# A nanobody against an archaeal acylphosphatase

The starting design was a nanobody (VHH) modelled against an acylphosphatase from a Candidatus Woesearchaeota archaeon. All structures and outcomes described here were computed, and none was checked by experiment.

Target sequence: MPSKRYHFTVHGRVQGVFFRKHIKEKADKLGVKGYVKNGSDGNSVEVVAEGEEQQLKELLKFCKIGPTAAKVNRVDFNEAEFENAFGEFVIEY

Starting design: QVQLVESGGGVVQAGGSLRLSCAASGSSFKVELWAWYRQAPGNVRRLVAAIDADNGATNYEDSVRGRFTISRDNAENTVSLQMNSLKPEDTAIYYCNVLYYDRDSGSYRESWGQGTQVTVSS

Folding the sequences together gives this model.
């Protein structure tokens, strides 16, 4: 299965609710590499993810629902060129 | 690509029930996740309920848990939202959303319905 790269922006009440920690935990379980960081607008998190397409789909589904404390309004997502750019999934600040 | 057709909205008295439905149509796609969102006047659109098309796992906003039930029919590519014990604060435009795999483009995409008004009078 070819590896892919996706960019997600999760909009809503998504900062200060452990969302980045939950995303990292899910990505680690799925074997997805990349990063998550808080968006500068205070109302988004940004995810860059590389991995197999099925695992990226599962991460996207997770982001669209969000953990209990989050209120997800919208997820913008797009496929990008796979770069094999990451050795692990990290939280960026 | 995938078009969504919603139905079932309307005006109902508090304590009443409504059932919303949404059907997906288009070429060569596989539904991955269904969701219902709602937007009350002056507020942002928020997730109400979601259902995983493969395994049927559901998620609900706290304020509707126990009153609303989301269900899907994979053979018909439809999702429904049964809304019981309706309250005035449930008044909103309800939107169907689908995450799907587009076999023609080889990528995941989403579609939104046009929205259907639900009005709960006291």
């Amino acid at each position: 299965m070819p590896s892919k790269r996706y960019h997600f922006t999760v909009h809503g009440r998504v900062q200060g609710v452990f969302f980045r920690k939950h995303i990292k935990e899910k990505a680690d379980k799925l074997g997805v590499k990349g990063y998550v960081k808080n968006g500068s607008d205070g109302n988004s998190v940004e995810v860059v993810a590389e991995g197999e397409e099925q695992q990226l789909k599962e991460l996207l589904k997770f982001c669209k629902i969000g953990p209990t404390a989050a209120k997800v309004n919208r997820v913008d997502f797009n496929e990008a060129e796979f770069e094999n750019a990451f050795g692990e999934f990290v939280i960026e600040y | 690509q995938v078009q969504l057709v919603e139905s079932g909205g309307g005006v109902v008295q508090a304590g009443g029930s409504l059932r919303l439905s949404c059907a997906a149509s288009g070429s060569s796609f596989k539904v991955e996740l269904w969701a219902w969102y709602r937007q009350a006047p002056g507020n942002v659109r928020r997730l109400v309920a979601a259902i995983d098309a493969d395994n049927g796992a559901t998620n609900y906003e706290d304020s509707v848990r126990g009153r609303f039930t989301i269900s899907r029919d994979n053979a018909e590519n439809t999702v429904s939202l049964q809304m019981n014990s309706l309250k005035p604060e449930d008044t909103a435009i309800y939107y169907c959303n689908v995450l799907y795999y587009d076999r023609d483009s080889g990528s995941y995409r989403e579609s939104w319905g046009q929205g259907t008004q639900v009005t709960v009078s006291s």

Numbering runs sequentially along each chain and follows no antibody scheme. The nanobody lay across a lysine-rich helical surface and the neighboring strands. Its E32 (CDR1), D52 and D54 (CDR2) formed salt bridges in the region of target K57 and K61. In CDR3, L99 rested against target L60, K64 and F77, Y108 against Y6, E53 and K57, and E110 paired with K64. Each mutant was compared with the best design so far, called the working design.

## S107->L

S107->L, in CDR3, was predicted to impair binding severely. The serine had only grazed target Y6 and E79, yet the mutant could not be placed reliably. Such light contacts do not explain the loss; a larger side chain may have disturbed the loop.

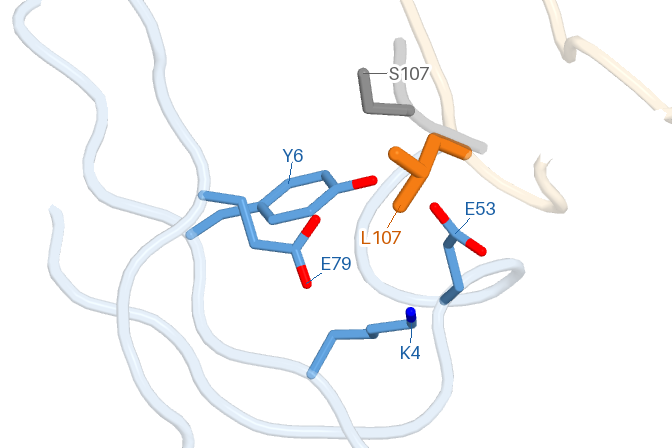
S107->L near target K4, Y6, E53 and E79, with the old side chain gray, the new one orange and target residues blue. The close-ups each come from a single predicted structure, whose polar contacts are dashed; the text goes by what most predictions agree on, which may be fewer bonds.

## L99->N/G106->E/Y108->T

Computed binding fell steeply with L99->N/G106->E/Y108->T, and no dependable pose emerged. Two of these CDR3 mutations put small polar groups where L99 and Y108 had covered the target. Lost nonpolar contact is a plausible cause, though no mutation was isolated.

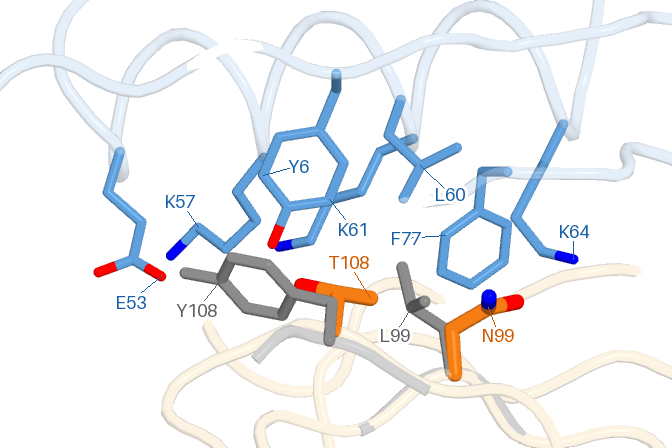
Y108->T and L99->N, overlaid on the earlier pose, with target Y6, K57, L60 and F77.

## Y108->L

Y108->L improved the modelled interface and became the working design. Leucine kept the tyrosine's contacts with target Y6, E53 and K57 and added a backbone hydrogen bond to Y6. The smaller side chain may have let CDR3 settle closer to that strand.

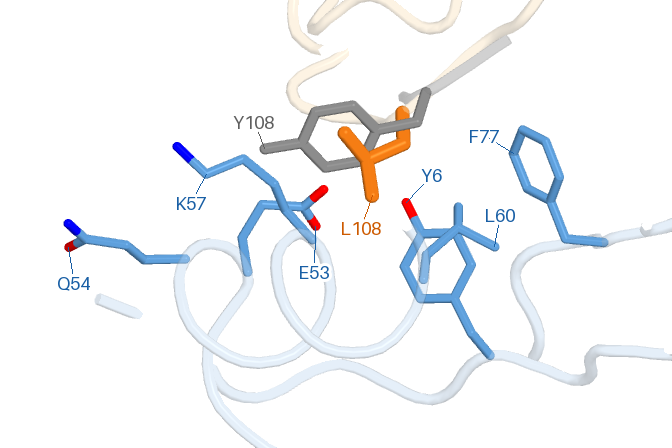
Y108->L among target Y6, E53, K57, L60 and F77.

## L33->V/Y101->H/S107->Y

The mutant L33->V/Y101->H/S107->Y underperformed in silico. Binder residue 33 shifted from target K64 to K61 while keeping I65, and H101 scarcely reached E53, which the tyrosine had leaned on. Y107 exchanged the serine's hydrogen bond to target E79 for packing against K4 and E79. Binder E32 lost its backbone hydrogen bond to K61, and new contacts with target I65, A69 and N73 apparently did not compensate.

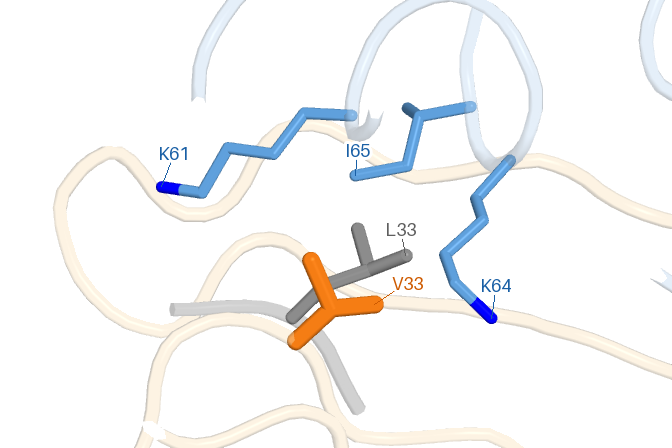
L33->V beside target K61, K64 and I65.

## L108->V

With L108->V, computed binding went down. Valine kept the backbone bond to target Y6 and reached F77 but lost E53, while binder D52 no longer lay against K61. The shorter, β-branched side chain probably fitted this site less well than leucine.

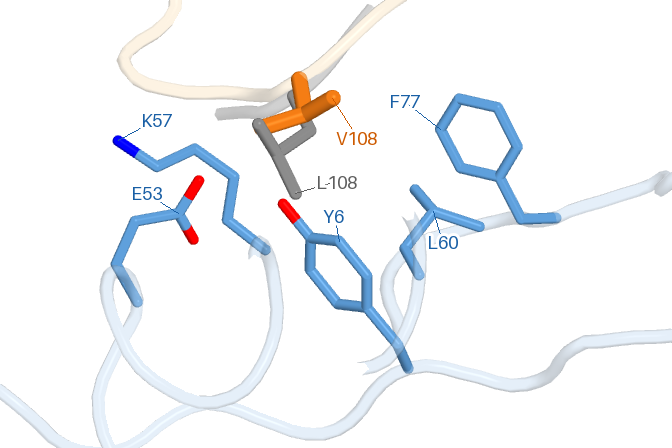
L108->V with target Y6, E53, K57, L60 and F77.

## E32->D

E32->D left predicted binding essentially unchanged and was not adopted. Aspartate kept the salt bridge to target K57 but lost both the salt bridge and the backbone hydrogen bond to K61, suggesting that these links were dispensable.

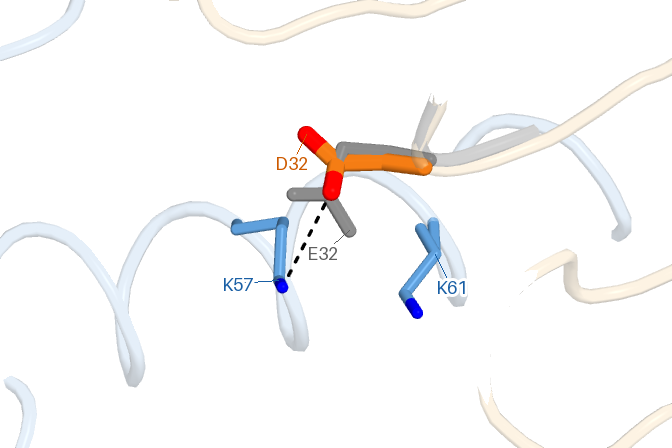
E32->D facing target K57 and K61.

## L99->W/Y101->I/S107->R

The modelled interface deteriorated sharply with L99->W/Y101->I/S107->R. Tryptophan extended the leucine's contacts to target K61 and V75, I101 moved from E53 to K57, and R107 only brushed E79. Target K64 gained hydrogen bonds from binder Y37 and N97 but lost its salt bridge with E110, and the L108 backbone bond to target Y6 disappeared. The added bulk may have displaced CDR3.

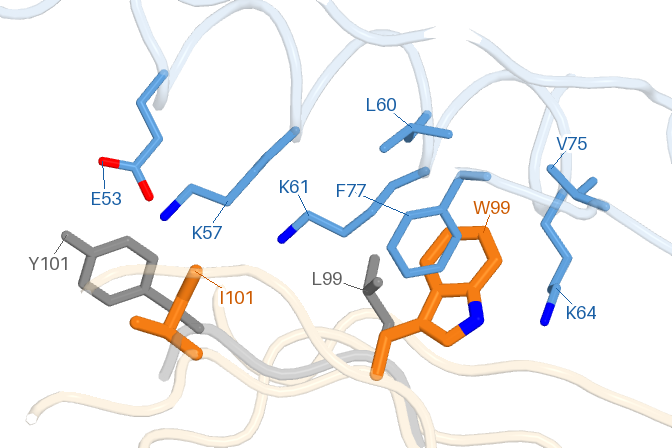
L99->W and Y101->I with target E53, K57, L60, K64 and F77.

## N97->E/S107->K

N97->E/S107->K was predicted to impair binding greatly, leaving the pose uncertain. N97 had been at the fringe of target K64, and S107 had hydrogen-bonded to E79. Both new charges looked complementary to those neighbors, but that did not suffice. Every larger residue tried at 107 had now appeared in a poorer mutant, hinting at a size limit.

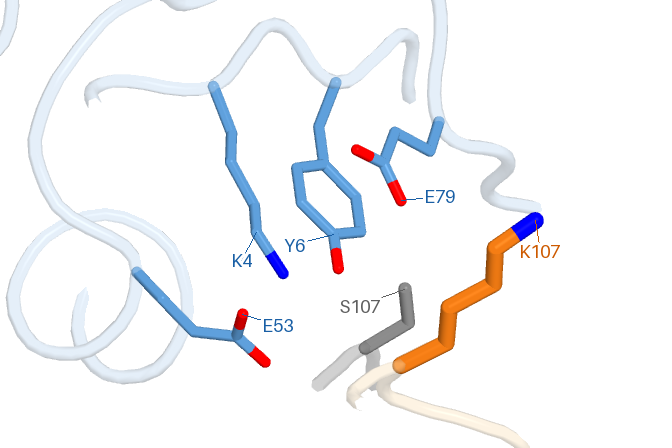
S107->K near target K4, Y6, E53 and E79.

## A50->S/S105->M/G106->E

A50->S/S105->M/G106->E outperformed the working design in silico and replaced it. Residue 50, in CDR2, stayed at the edge of target I65, residue 105 still had no lasting target contact, and E106 kept the glycine's backbone hydrogen bond to K4. Binder S107 lost its bond to E79. These contacts do not explain the gain, although glutamate might stiffen the loop or favor the nearby lysine.

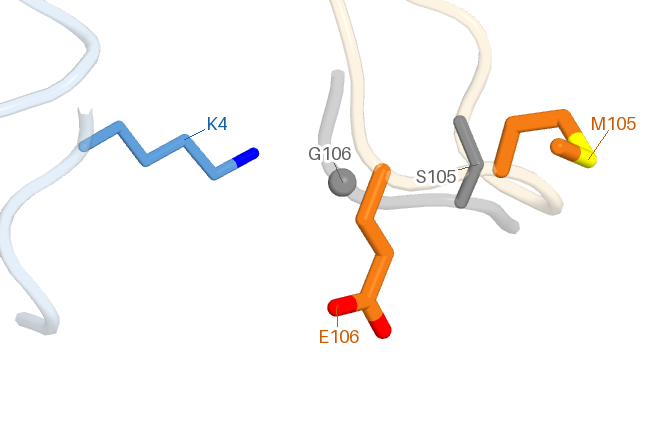
G106->E and S105->M, shown with target K4.

## R109->I

Computed binding dropped heavily with R109->I. The CDR3 arginine had only skimmed target F77, and isoleucine made no persistent contact. So small a change at the interface suggests an indirect role for arginine, perhaps in shaping the loop.

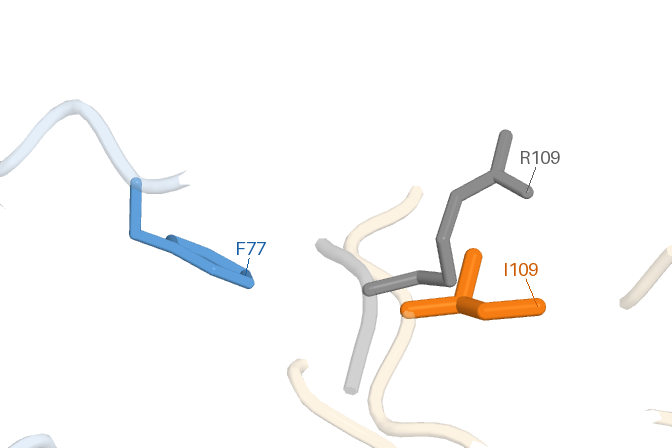
R109->I beside target F77.

## S50->T/N59->Y

S50->T/N59->Y was predicted to improve binding, and both CDR2 mutations were carried forward. T50 remained marginal to target I65, while Y59, like the asparagine, lay against it. An aromatic ring may cover isoleucine better than an amide does, but the mutations were not separated. The gain came despite the loss of binder D54's salt bridge to K61.

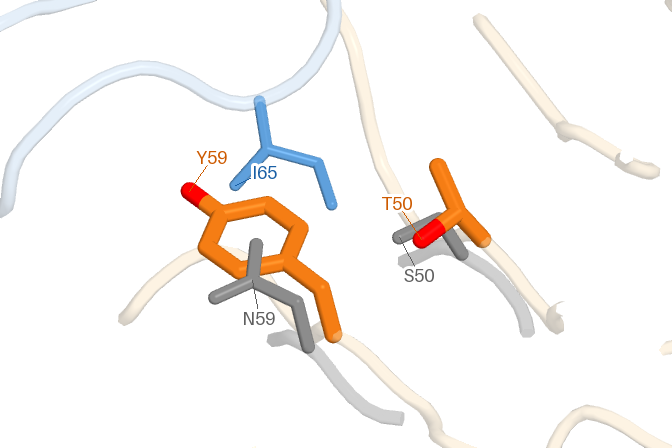
N59->Y and S50->T around target I65.

## D52->S/R109->K

The mutant D52->S/R109->K underperformed badly in silico and had no trustworthy pose. Serine removed the charge that paired with target K61, although that charge also sat unfavorably near E58. Lysine preserved the charge at binder position 109 but not the guanidinium group. Either mutation could have been responsible.

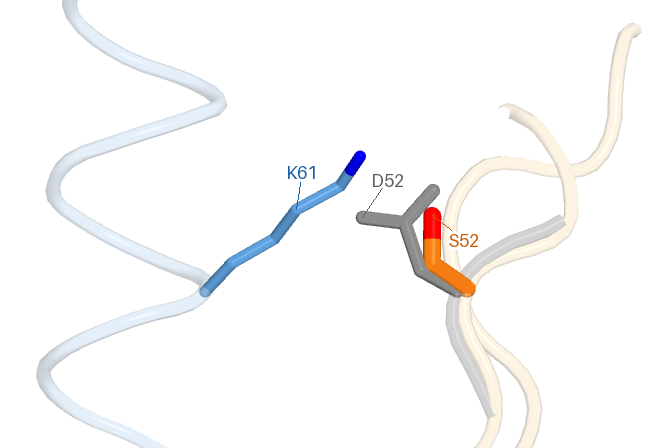
D52->S, overlaid on the earlier pose, with target K61.

## L33->R/Y59->W/Y101->R

Computed binding plunged with L33->R/Y59->W/Y101->R, and the complex could not be modelled with confidence. The original residues had contacted target K61, I65 and E53, respectively. Adding arginines near a row of lysines may have caused repulsion, though the larger ring at 59 could also have contributed.

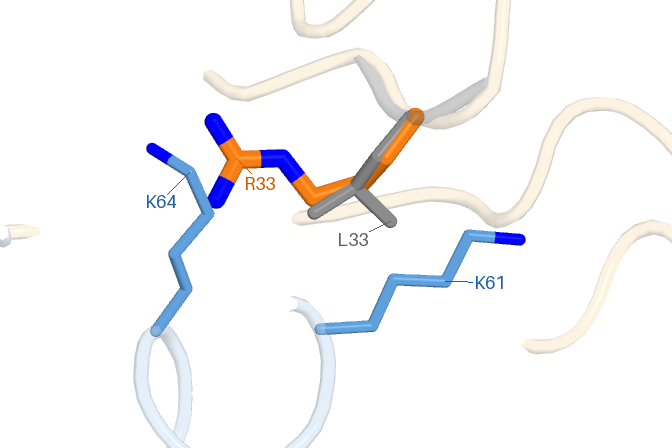
L33->R, overlaid on the earlier pose, near target K61 and K64.

## D54->Y/L108->F/R109->I

D54->Y/L108->F/R109->I made the modelled interface deteriorate markedly. Y54 gave up the salt bridge to target K57, whereas F108 retained the leucine's contacts and I109 still grazed F77. Binder V44 gained contact with target N73, and Y101 a hydrogen bond to E53. Because R109->I had been damaging alone, the other mutations could not be judged.

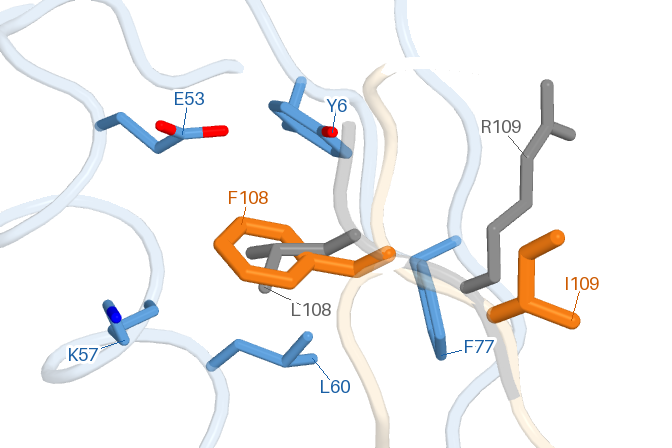
L108->F and R109->I with target Y6, E53, K57 and F77.

## L99->R

L99->R alone was predicted to impair binding drastically, with no reliable placement. Leucine had covered target L60, F77 and K64. Arginine probably brought a positive charge into a largely nonpolar site bordered by lysines.

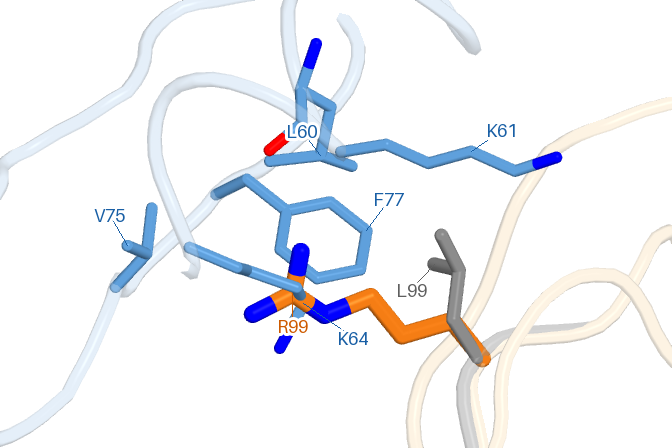
L99->R, overlaid on the earlier pose, among target L60, K61, K64, V75 and F77.

## T50->H/R109->S

With T50->H/R109->S, computed binding went far down. Histidine made fuller contact with target I65 and S109 still skimmed F77, but binder D54 lost its salt bridge to K57. Crowding in CDR2 or removal of the arginine might account for the result.

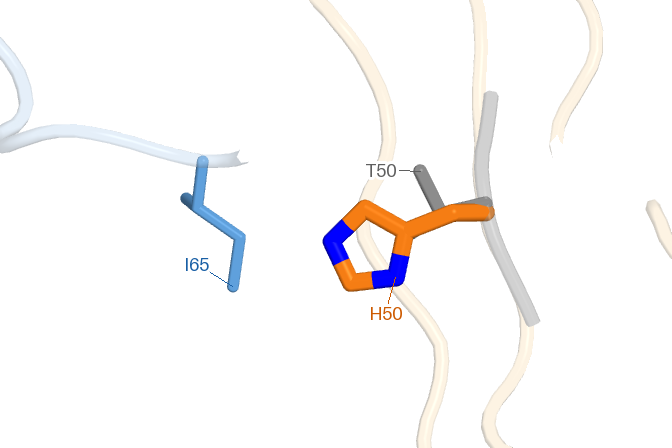
T50->H next to target I65.

## The final design

The best design overall carried A50->T/N59->Y/S105->M/G106->E/Y108->L. It far outperformed the starting design in silico, and its interface was predicted with confidence.

Final design: QVQLVESGGGVVQAGGSLRLSCAASGSSFKVELWAWYRQAPGNVRRLVATIDADNGATYYEDSVRGRFTISRDNAENTVSLQMNSLKPEDTAIYYCNVLYYDRDMESLRESWGQGTQVTVSS

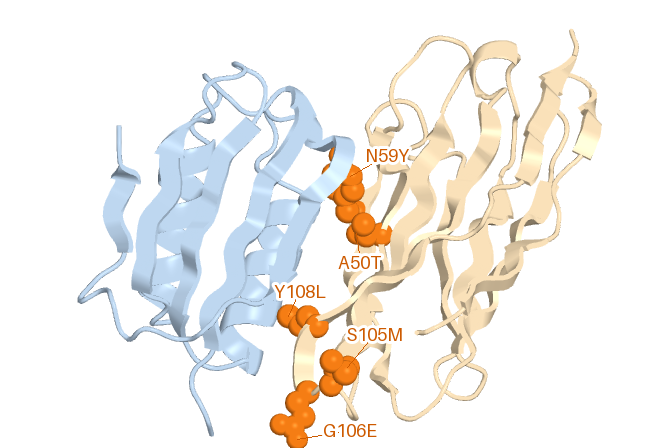
The final complex, with the target pale blue, the binder pale orange and side chains that differ from the start as orange spheres.

## What the target wants from a binder

The predictions favored medium-sized nonpolar side chains in CDR3: L99 over target L60, K64 and F77, and L108 against Y6, E53 and K57. At 108, leucine did better than either tyrosine or valine. Backbone hydrogen bonds from binder residues 106 and 108 held the loop to target K4 and Y6.

Acidic side chains complemented the target's lysines, with binder E32 and D54 at K57, D52 at K61 and E110 at K64; aspartate served about equally well at 32. The best design also placed L33 against target K61, Y59 against I65 and Y101 against E53, although their separate contributions were unresolved.

The predictions argued against arginine at 99, enlarging S107 and replacing R109, even though the last two residues made little direct contact. Less certainly, they disfavored asparagine or tryptophan at 99, removing the acids at 52 and 54, and adding positive charge near the target's lysines.